Researcher: The target is PRELI domain-containing protein 2-like isoform X1 from Lineus longissimus: MVIHIDVKHVFKYPIESVAHAHLNKYIIAKDNFVERIDTHEKKVDGLAGLVYRRRIATCTNVVPYLLRKLNLLNEPNIHLEEESWFYHRRRRLELKSRSLTWSHYALLSEESTFEPCETNTKWTVLRQHGMINIHGIGPLGRLIEMFAEGFLHQGVKRGLNNMEQLLHDHHGVPDSNVPSVNKEDGETHTTTNFHSSGT

The starting nanobody, numbered sequentially, is: QVQLQESGGGLVQPGGSLRLSCAASGSIFDLFVRGWYRQVPGKERELVATILYSGRTAFADSARGRFTISRGNAKNTVYLQMNNLKPEDTAVYYCWSFQPFSDDGGTWGQGTQVTVSS

The two are predicted to dock like this:
């Protein structure tokens, strides 16, 4: 069974702010779900203006205790892989994420794009497509599907709320009817290492 | 920040019916997966039924065909209709909400006693 979610969200902040917030959110702010994120690969193409990262997030296992009794989902941690492509001259961030844990039973995957809003280039549009493919089916298959669907929906909400809060705290009020400052938050002008974040 | 309050428990004769209610506070995403568990003293809690915000449901084998779970119209209330009750259904019934990003993975109500006299 395959479960899908499609999300469109507008951050009222420039993509440089949104990309910076996303790539650094687990460094800047404590996160109860993501315990650790490790960069396993980084490639910089200065001519193309591309920064690629592959990161692995070690996350808290949030499967309800009743499902853990099945010994199918009772791992101490969940591992998620995130690949990010930041095209800073094209002003575009692309993310691909997938689960590394429970591959015998399920694959979580997510694809996201961030780009300037067509109607206001000071704003950023996120388009996100999440998917869970569940293929290890036991007598509790329908129950597992419902918890996975709930996890996906709540994970999207949590991710959006965390981003909005981080942007508000570190980049000022949204650019709407009240002018917020259009300031560069960092003056870093050398090689900048961005960490992408998991879901 | 989700709070759950059960009601509707009580004493019933075998073959009888009860309707449990669970009122909740919280945003729609915090209440996306709701359910009912039950616990007999000295045993672990066991799942009875679950419902998504969309109305999609699932049941444990012991409840299938006798119990139904539903949501109130545009409300944060979930109902468990229990029919053809048996003495084996005697337990404390807990309303539950799935919150994977909370400390315990979810929120429990205080519980309501259901007693089916034999």
């Amino acid at each position: 069974m395959v479960i899908h979610i499609d999300v469109k969200h507008v951050f009222k902040y420039p993509i440089e702010s949104v990309a910076h917030a996303h790539l650094n959110k687990y460094i800047i702010a404590k996160d109860n779900f993501v315990e650790r994120i490790d960069t396993h690969e980084k490639k910089v193409d200065g001519l193309a203006g591309l920064v690629y990262r592959r990161r692995i997030a070690t996350c808290t296992n949030v499967v309800p205790y009743l499902l853990r009794k099945l010994n199918l989902l009772n791992e101490p941690n969940i591992h998620l892989e995130e690949e990010s492509w930041f095209y800073h001259r094209r002003r575009r961030l692309e993310l691909k994420s997938r689960s590394l844990t429970w591959s015998h039973y399920a694959l979580l995957s997510e694809e996201s794009t961030f780009e300037p809003c067509e109607t206001n280039t000071k704003w950023t549009v996120l388009r996100q497509h999440g998917m869970i493919n569940i293929h290890g089916i036991g007598p509790l298959g329908r129950l597992i599907e419902m918890f996975a669907e709930g996890f996906l929906h709540q994970g999207v909400k949590r991710g959006l709320n965390n981003m909005e809060q981080l942007l508000h705290d570190h980049h000022g009020v949204p650019d709407s009817n009240v002018p917020s400052v259009n300031k560069e938050d960092g003056e870093t002008h050398t090689t900048t290492n961005f960490h992408s974040s998991g879901t | 920040q989700v709070q759950l309050q059960e009601s509707g428990g009580g004493l019933v004769q075998p073959g009888g019916s009860l309707r449990l209610s669970c009122a909740a506070s919280g945003s729609i995403f915090d209440l996306f997966v709701r359910g009912w568990y039950r616990q007999v003293p000295g045993k672990e809690r066991e799942l009875v039924a679950t419902i998504l915000y969309s109305g999609r449901t699932a049941f444990a084998d012991s409840a299938r065909g006798r119990f139904t779970i539903s949501r109130g119209n545009a409300k944060n209330t979930v109902y468990l209709q229990m029919n053809n009750l048996k003495p084996e259904d005697t337990a404390v019934y807990y309303c539950w909400s799935f919150q994977p990003f909370s400390d315990d993975g979810g929120t429990w109500g205080q519980g309501t006693q259901v007693t089916v006299s034999s």

Modeller: All structures and binding effects here are computed estimates, untested by experiment.

Researcher: Is F32I+T57G bad news for binding?

Modeller: Yes, predicted binding suffers. In the starting design, our reference, CDR1's Phe32 lies against target Glu149, Gly150 and His153, while CDR2's Thr57 makes a backbone hydrogen bond to target Arg142. Glycine may loosen that backbone, but the variant has no reliable pose.

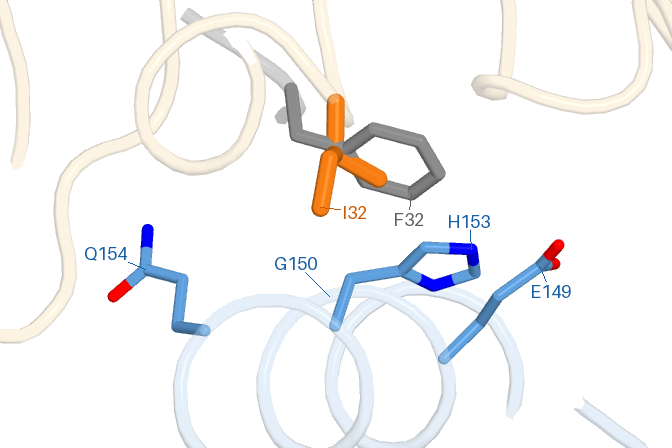
F32I, with the old side chain gray, the new orange, and target Glu149, Gly150, His153 and Gln154 blue. Throughout, dashed lines are the polar contacts of just the one model drawn; the description keeps to bonds found in a majority of the models.

Researcher: Give a verdict on V33N+T50I+T57N+F98S: tighter, looser or the same?

Modeller: Looser, as modelled. Binder Val33 and Thr50 touch target Phe147 and Leu143 respectively, and CDR3's Phe98 covers target Pro64, Phe147 and Phe151. Polar replacements at 33 and 98 probably suit this greasy surface poorly, though their placement is uncertain.

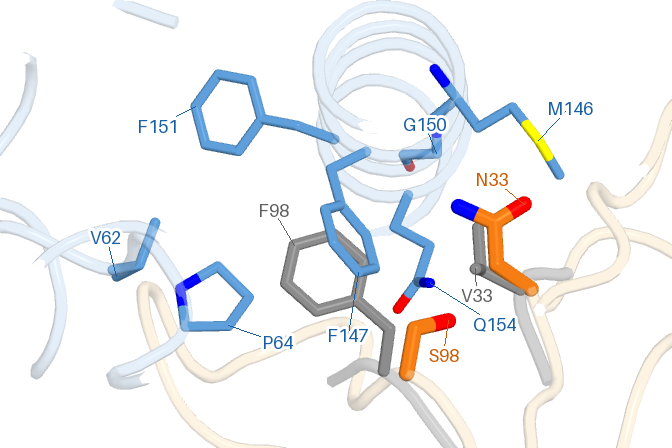
F98S+V33N laid onto the reference pose, near target Pro64, Phe147 and Phe151.

Researcher: Does L52S+Y53F+S54T lose or gain affinity?

Modeller: It gains predicted affinity and becomes the reference. Binder Tyr53 has no stable partner, whereas Phe53 rests on target Glu149, Gly150 and His153. Ser52 keeps target Met146 but releases Glu149, which binder Thr54 grazes. Losing the hydroxyl may help the ring settle against the helix, though the swaps share the credit.

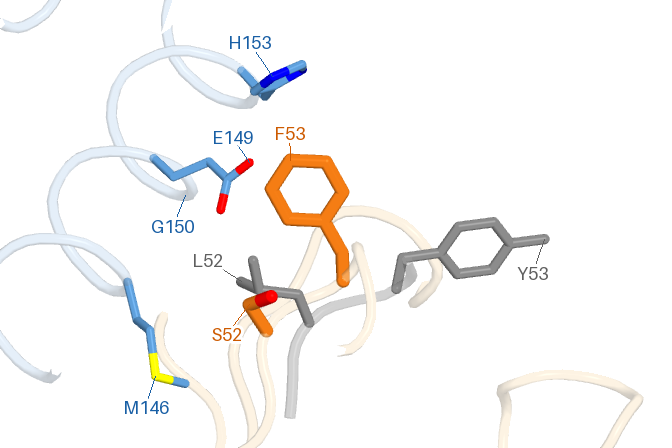
Y53F+L52S beside target Met146, Glu149, Gly150 and His153.

Researcher: Does T54I+F101L hurt binding?

Modeller: Yes, it is expected to. The binder's Phe101 nestles among target Phe33, Phe151, Gln154, Gly155 and Arg158. Leucine may underfill that site, but no trustworthy pose separates its effect from that of Ile54.

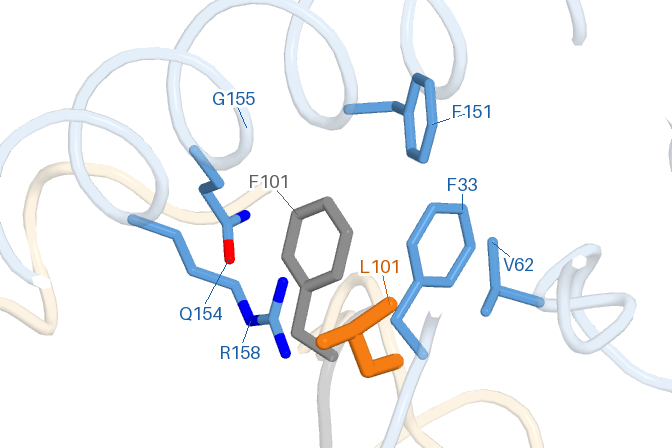
F101L overlaid on the reference pose, among target Phe33, Phe151 and Arg158.

Researcher: What's the verdict on L31V+V33L+F53Y+A58S?

Modeller: Far looser, by prediction. It restores the hydroxyl at binder position 53 and alters residues touching target Gln154, Met146, Phe147 and Arg142. The new arrangement is unresolved, so the hydroxyl is only a suspect.

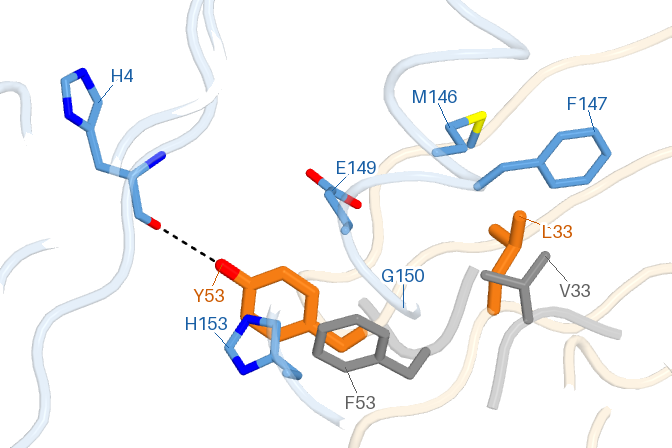
F53Y+V33L near target Met146, Phe147, Glu149 and His153.

Researcher: Does affinity rise or fall with F53Y+P100L+F101V?

Modeller: Computed affinity falls sharply. Besides changing Phe53, this replaces binder Pro100, which touches target Val62, Phe151 and Gln154, and shrinks its aromatic neighbor. CDR3 plausibly loses both rigidity and bulk, although the new contacts are unclear.

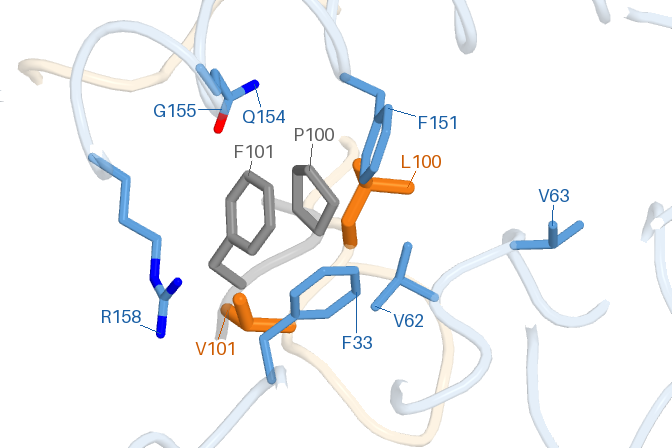
F101V+P100L laid onto the reference pose, beside target Phe33, Val62 and Phe151.

Researcher: Is F32I+V33L+A58F bad news?

Modeller: No, the prediction is roughly neutral, so the reference stays. Binder Ile32 adds target Gly150 and His153, Leu33 keeps valine's partners, and Phe58 trades target Arg142 for Pro139, Leu143 and Met146. Binder Phe53 loses target His153, perhaps offsetting the gains.

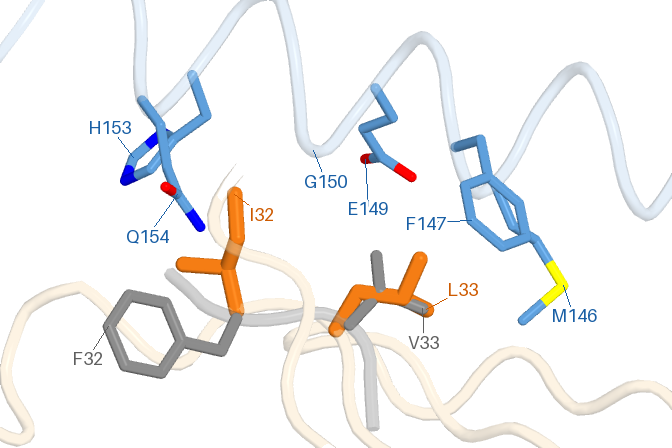
F32I+V33L with target Met146, Phe147, Gly150 and His153.

Researcher: Tighter, looser or the same for A58Y+P100T+F101L?

Modeller: Much looser in the model. No dependable pose emerges, but the binder's Pro100 and Phe101 are again replaced together, suggesting that their fit around target Phe151 matters. Tyr58 could also contribute.

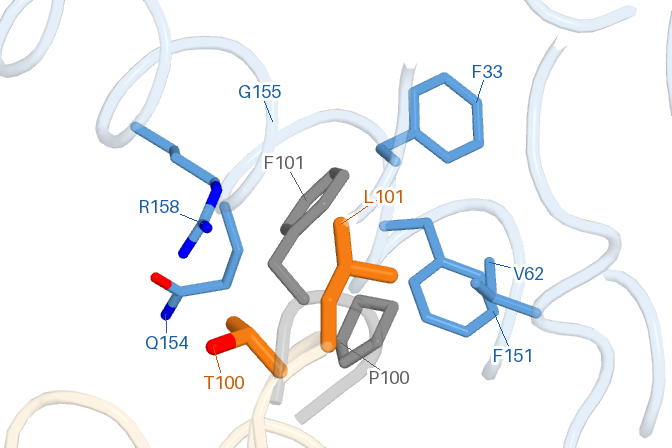
F101L+P100T near target Phe33, Val62, Phe151 and Gln154.

Researcher: Does L31E+V33F+S52F+T54R gain or lose against the reference?

Modeller: It loses predicted affinity. The binder's small Val33 and Ser52 both touch target Met146, so two rings might crowd that spot. With two new charges and an uncertain pose, the cause stays open.

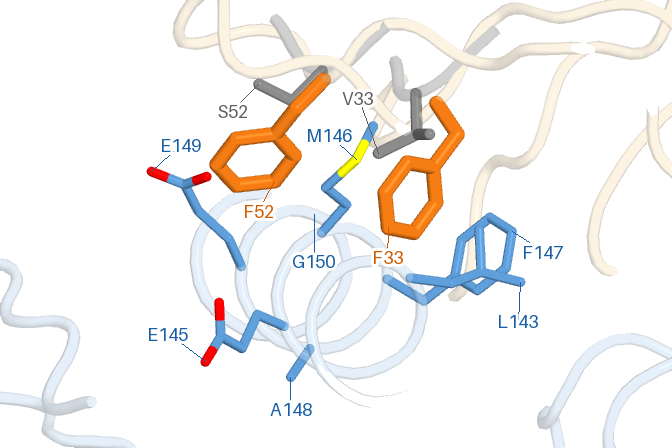
V33F+S52F overlaid on the reference pose, around target Met146 and Phe147.

Researcher: Does binding suffer with F29S+A58F?

Modeller: No, predicted binding rises, and this becomes the reference. Binder Ala58 touches target Arg142, whereas Phe58 reaches Leu143 and Met146, plausibly burying more hydrophobic surface. Ser29 brushes target Lys157, replacing a ring with no lasting contact. Either swap could be responsible.

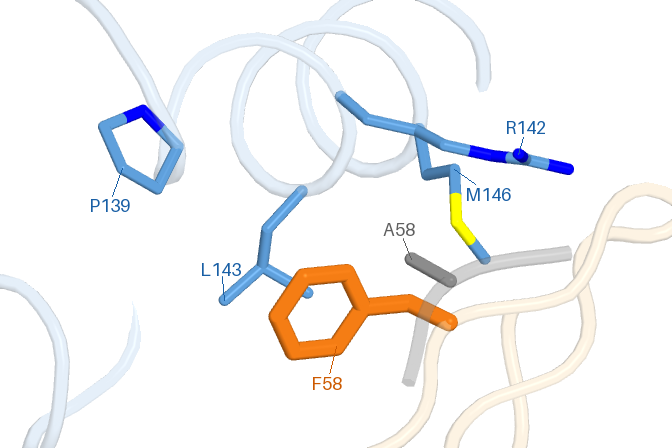
A58F beside target Pro139, Arg142, Leu143 and Met146.

Researcher: Your verdict on L31K+F32S+I51V?

Modeller: Looser, as computed. Binder Lys31 loses leucine's contact with target Lys157, possibly through charge repulsion, and its backbone hydrogen bond to Gln154. Ser32 gives up phenylalanine's packing on target Gln154, while Val51, like isoleucine, only skims target Met146.

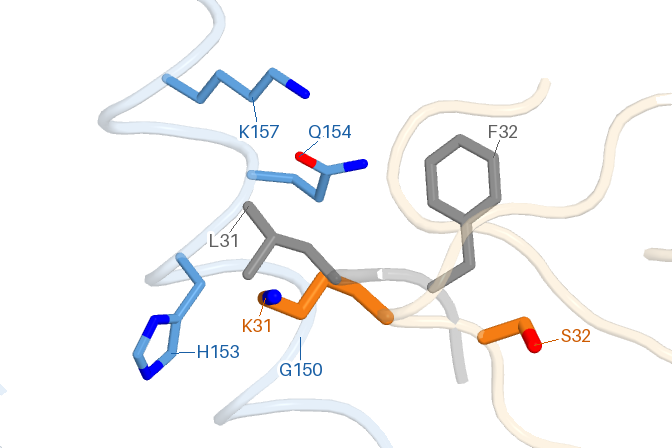
L31K+F32S near target His153, Gln154 and Lys157.

Researcher: Which way does affinity move with L31T+F98W+F101L?

Modeller: Down, in the prediction. Binder Leu101 keeps target Phe33, Phe151 and Gln154 but loses Gly155, Arg158 and a backbone hydrogen bond to Asn32, consistent with underfilling. Trp98 packs like phenylalanine but drops its backbone bond to target Gln154. Thr31 bonds to that glutamine but leaves target Lys157.

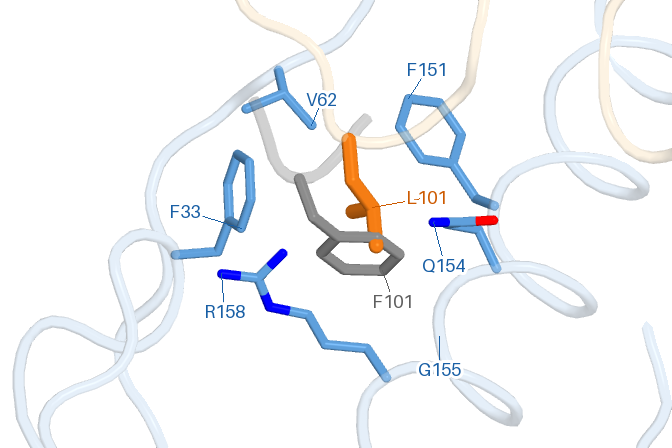
F101L among target Phe33, Phe151, Gly155 and Arg158.

Researcher: Is F53S+W96L+P100Q bad for binding?

Modeller: Yes, modelled binding suffers badly. The binder loses Phe53's ring against the helix, Trp96's ring against target Pro64 and Phe147, and the rigid Pro100. Reduced hydrophobic packing is a likely reason, though the variant cannot be placed reliably.

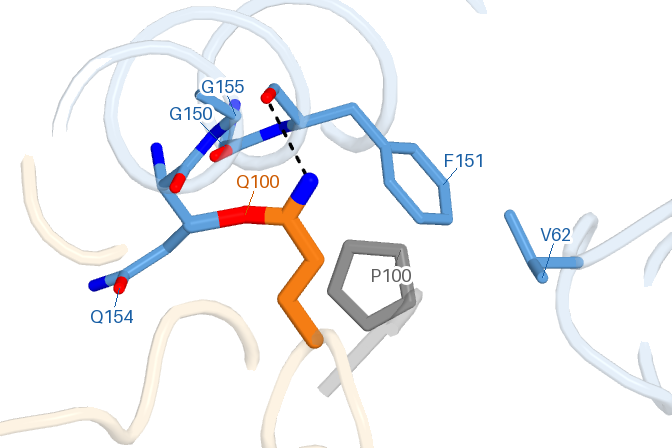
P100Q beside target Val62, Phe151 and Gln154.

Researcher: Tighter, looser or unchanged with F32I+V33L+D103S+G106E?

Modeller: Tighter by prediction, making it the reference. Binder Ile32 adds target Phe147 and Gly150, and Leu33 adds target Met146. Unlike glycine, Glu106 lies against target Pro64 and Tyr65, hydrogen bonding to the latter's backbone. Ser103 stays unengaged. The CDR1 pair also appears in the earlier neutral variant, so its surroundings or the CDR3 swaps may matter.

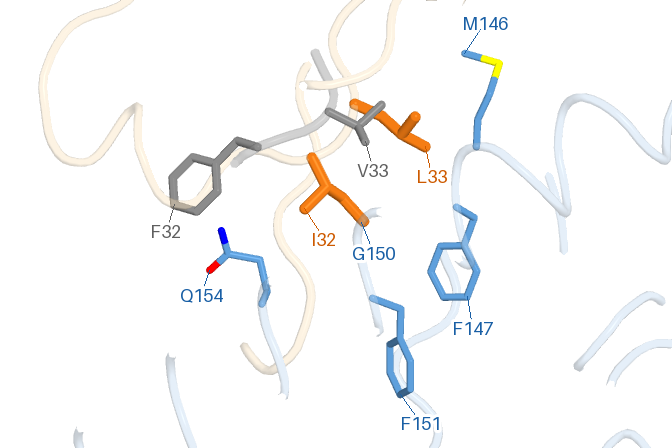
V33L+F32I against target Met146, Phe147, Gly150 and Gln154.

Researcher: Does R56V+F101L lose or gain affinity?

Modeller: It is expected to lose a great deal. Binder Val56 removes a positive charge near target Arg142 but sacrifices arginine's salt bridge to Glu145. Leu101 again misses target Gly155. Both losses may contribute.

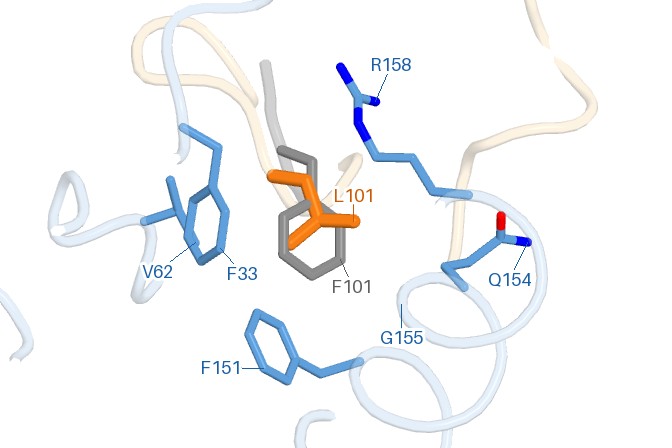
F101L with target Phe33, Phe151, Gln154 and Gly155.

Researcher: Does L33G+E106L spell trouble?

Modeller: Yes, predicted binding drops steeply. Binder Gly33 loses target Met146 and scarcely reaches Phe147, probably leaving a gap. Leu106 cannot make glutamate's hydrogen bond to target Tyr65 and only grazes Pro64.

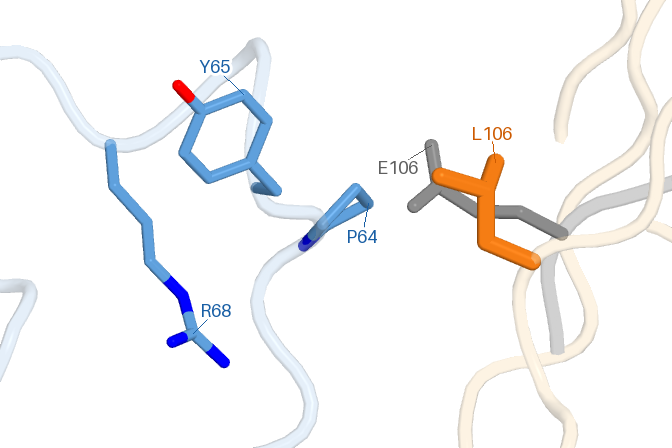
E106L near target Pro64, Tyr65 and Arg68.

Researcher: What's the call on R56N+P100S+S102T+E106F?

Modeller: Far looser, as modelled. Binder Asn56 trades the salt bridge with target Glu145 for a hydrogen bond to Glu149. Ser100 loses target Gln154, Thr102 loses a faint touch on target Val62, and Phe106 leaves target Pro64 and Tyr65 for Phe147. The new contacts apparently cannot repay the old.

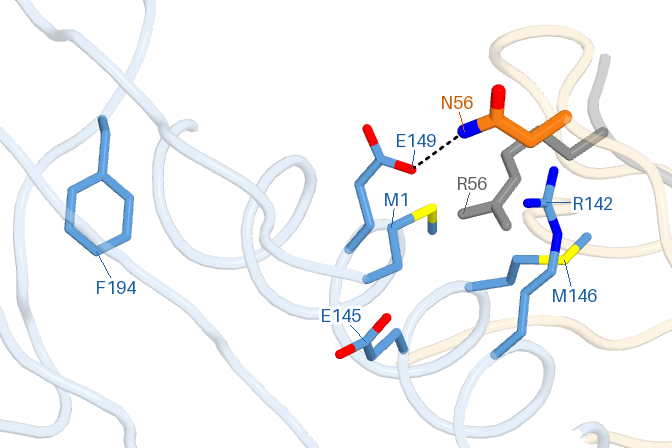
R56N beside target Arg142, Glu145, Met146 and Glu149.

Researcher: Is affinity lost or gained with L31I+R34E+G105R?

Modeller: Gained, by prediction, so these swaps are kept. Binder Arg105 reaches target Val62, presumably using the hydrocarbon stem that glycine lacks. Ile31 newly brushes target Gln154, while position 34 has no steady partner before or after. Binder Asp30 loses its salt bridge to target Lys157, so contacts explain the gain only partly.

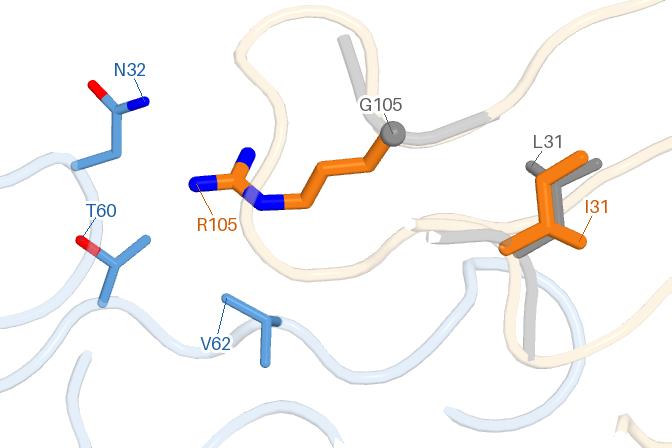
G105R+L31I with target Asn32, Thr60 and Val62.

Researcher: Which design is best overall?

Modeller: That variant, with a confident modelled interface and far better predicted binding than the start: QVQLQESGGGLVQPGGSLRLSCAASGSISDIILEGWYRQVPGKERELVATISFTGRTFFADSARGRFTISRGNAKNTVYLQMNNLKPEDTAVYYCWSFQPFSSDRETWGQGTQVTVSS

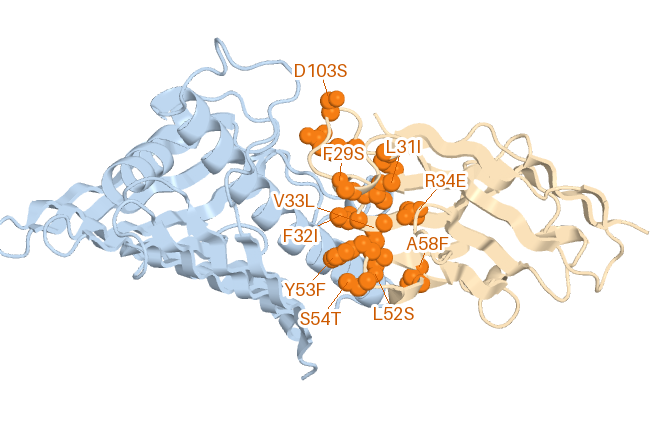
The final complex, with the target pale blue, the binder pale orange and side chains differing from the start as orange spheres.

Researcher: What does this target want from a binder?

Modeller: The predictions favor hydrophobic coverage of its helical face: binder Phe58 on target Leu143 and Met146, aliphatic Ile32 and Leu33 around target Phe147, and binder Phe53 over target Gly150, with a small residue at 52. In CDR3, they favor Phe98 on target Pro64 and Phe147, Pro100 and Arg105 by target Val62, and Phe101 between target Phe33, Phe151 and Arg158. They also favor keeping binder Arg56 opposite target Glu145, and Glu106, although its contacts vary.

Because swaps come in groups, individual preferences are inferred. Still, every variant replacing binder Pro100 or Phe101 is predicted to bind worse. The predictions also disfavor tyrosine or serine at 53, and glycine, asparagine or phenylalanine at 33.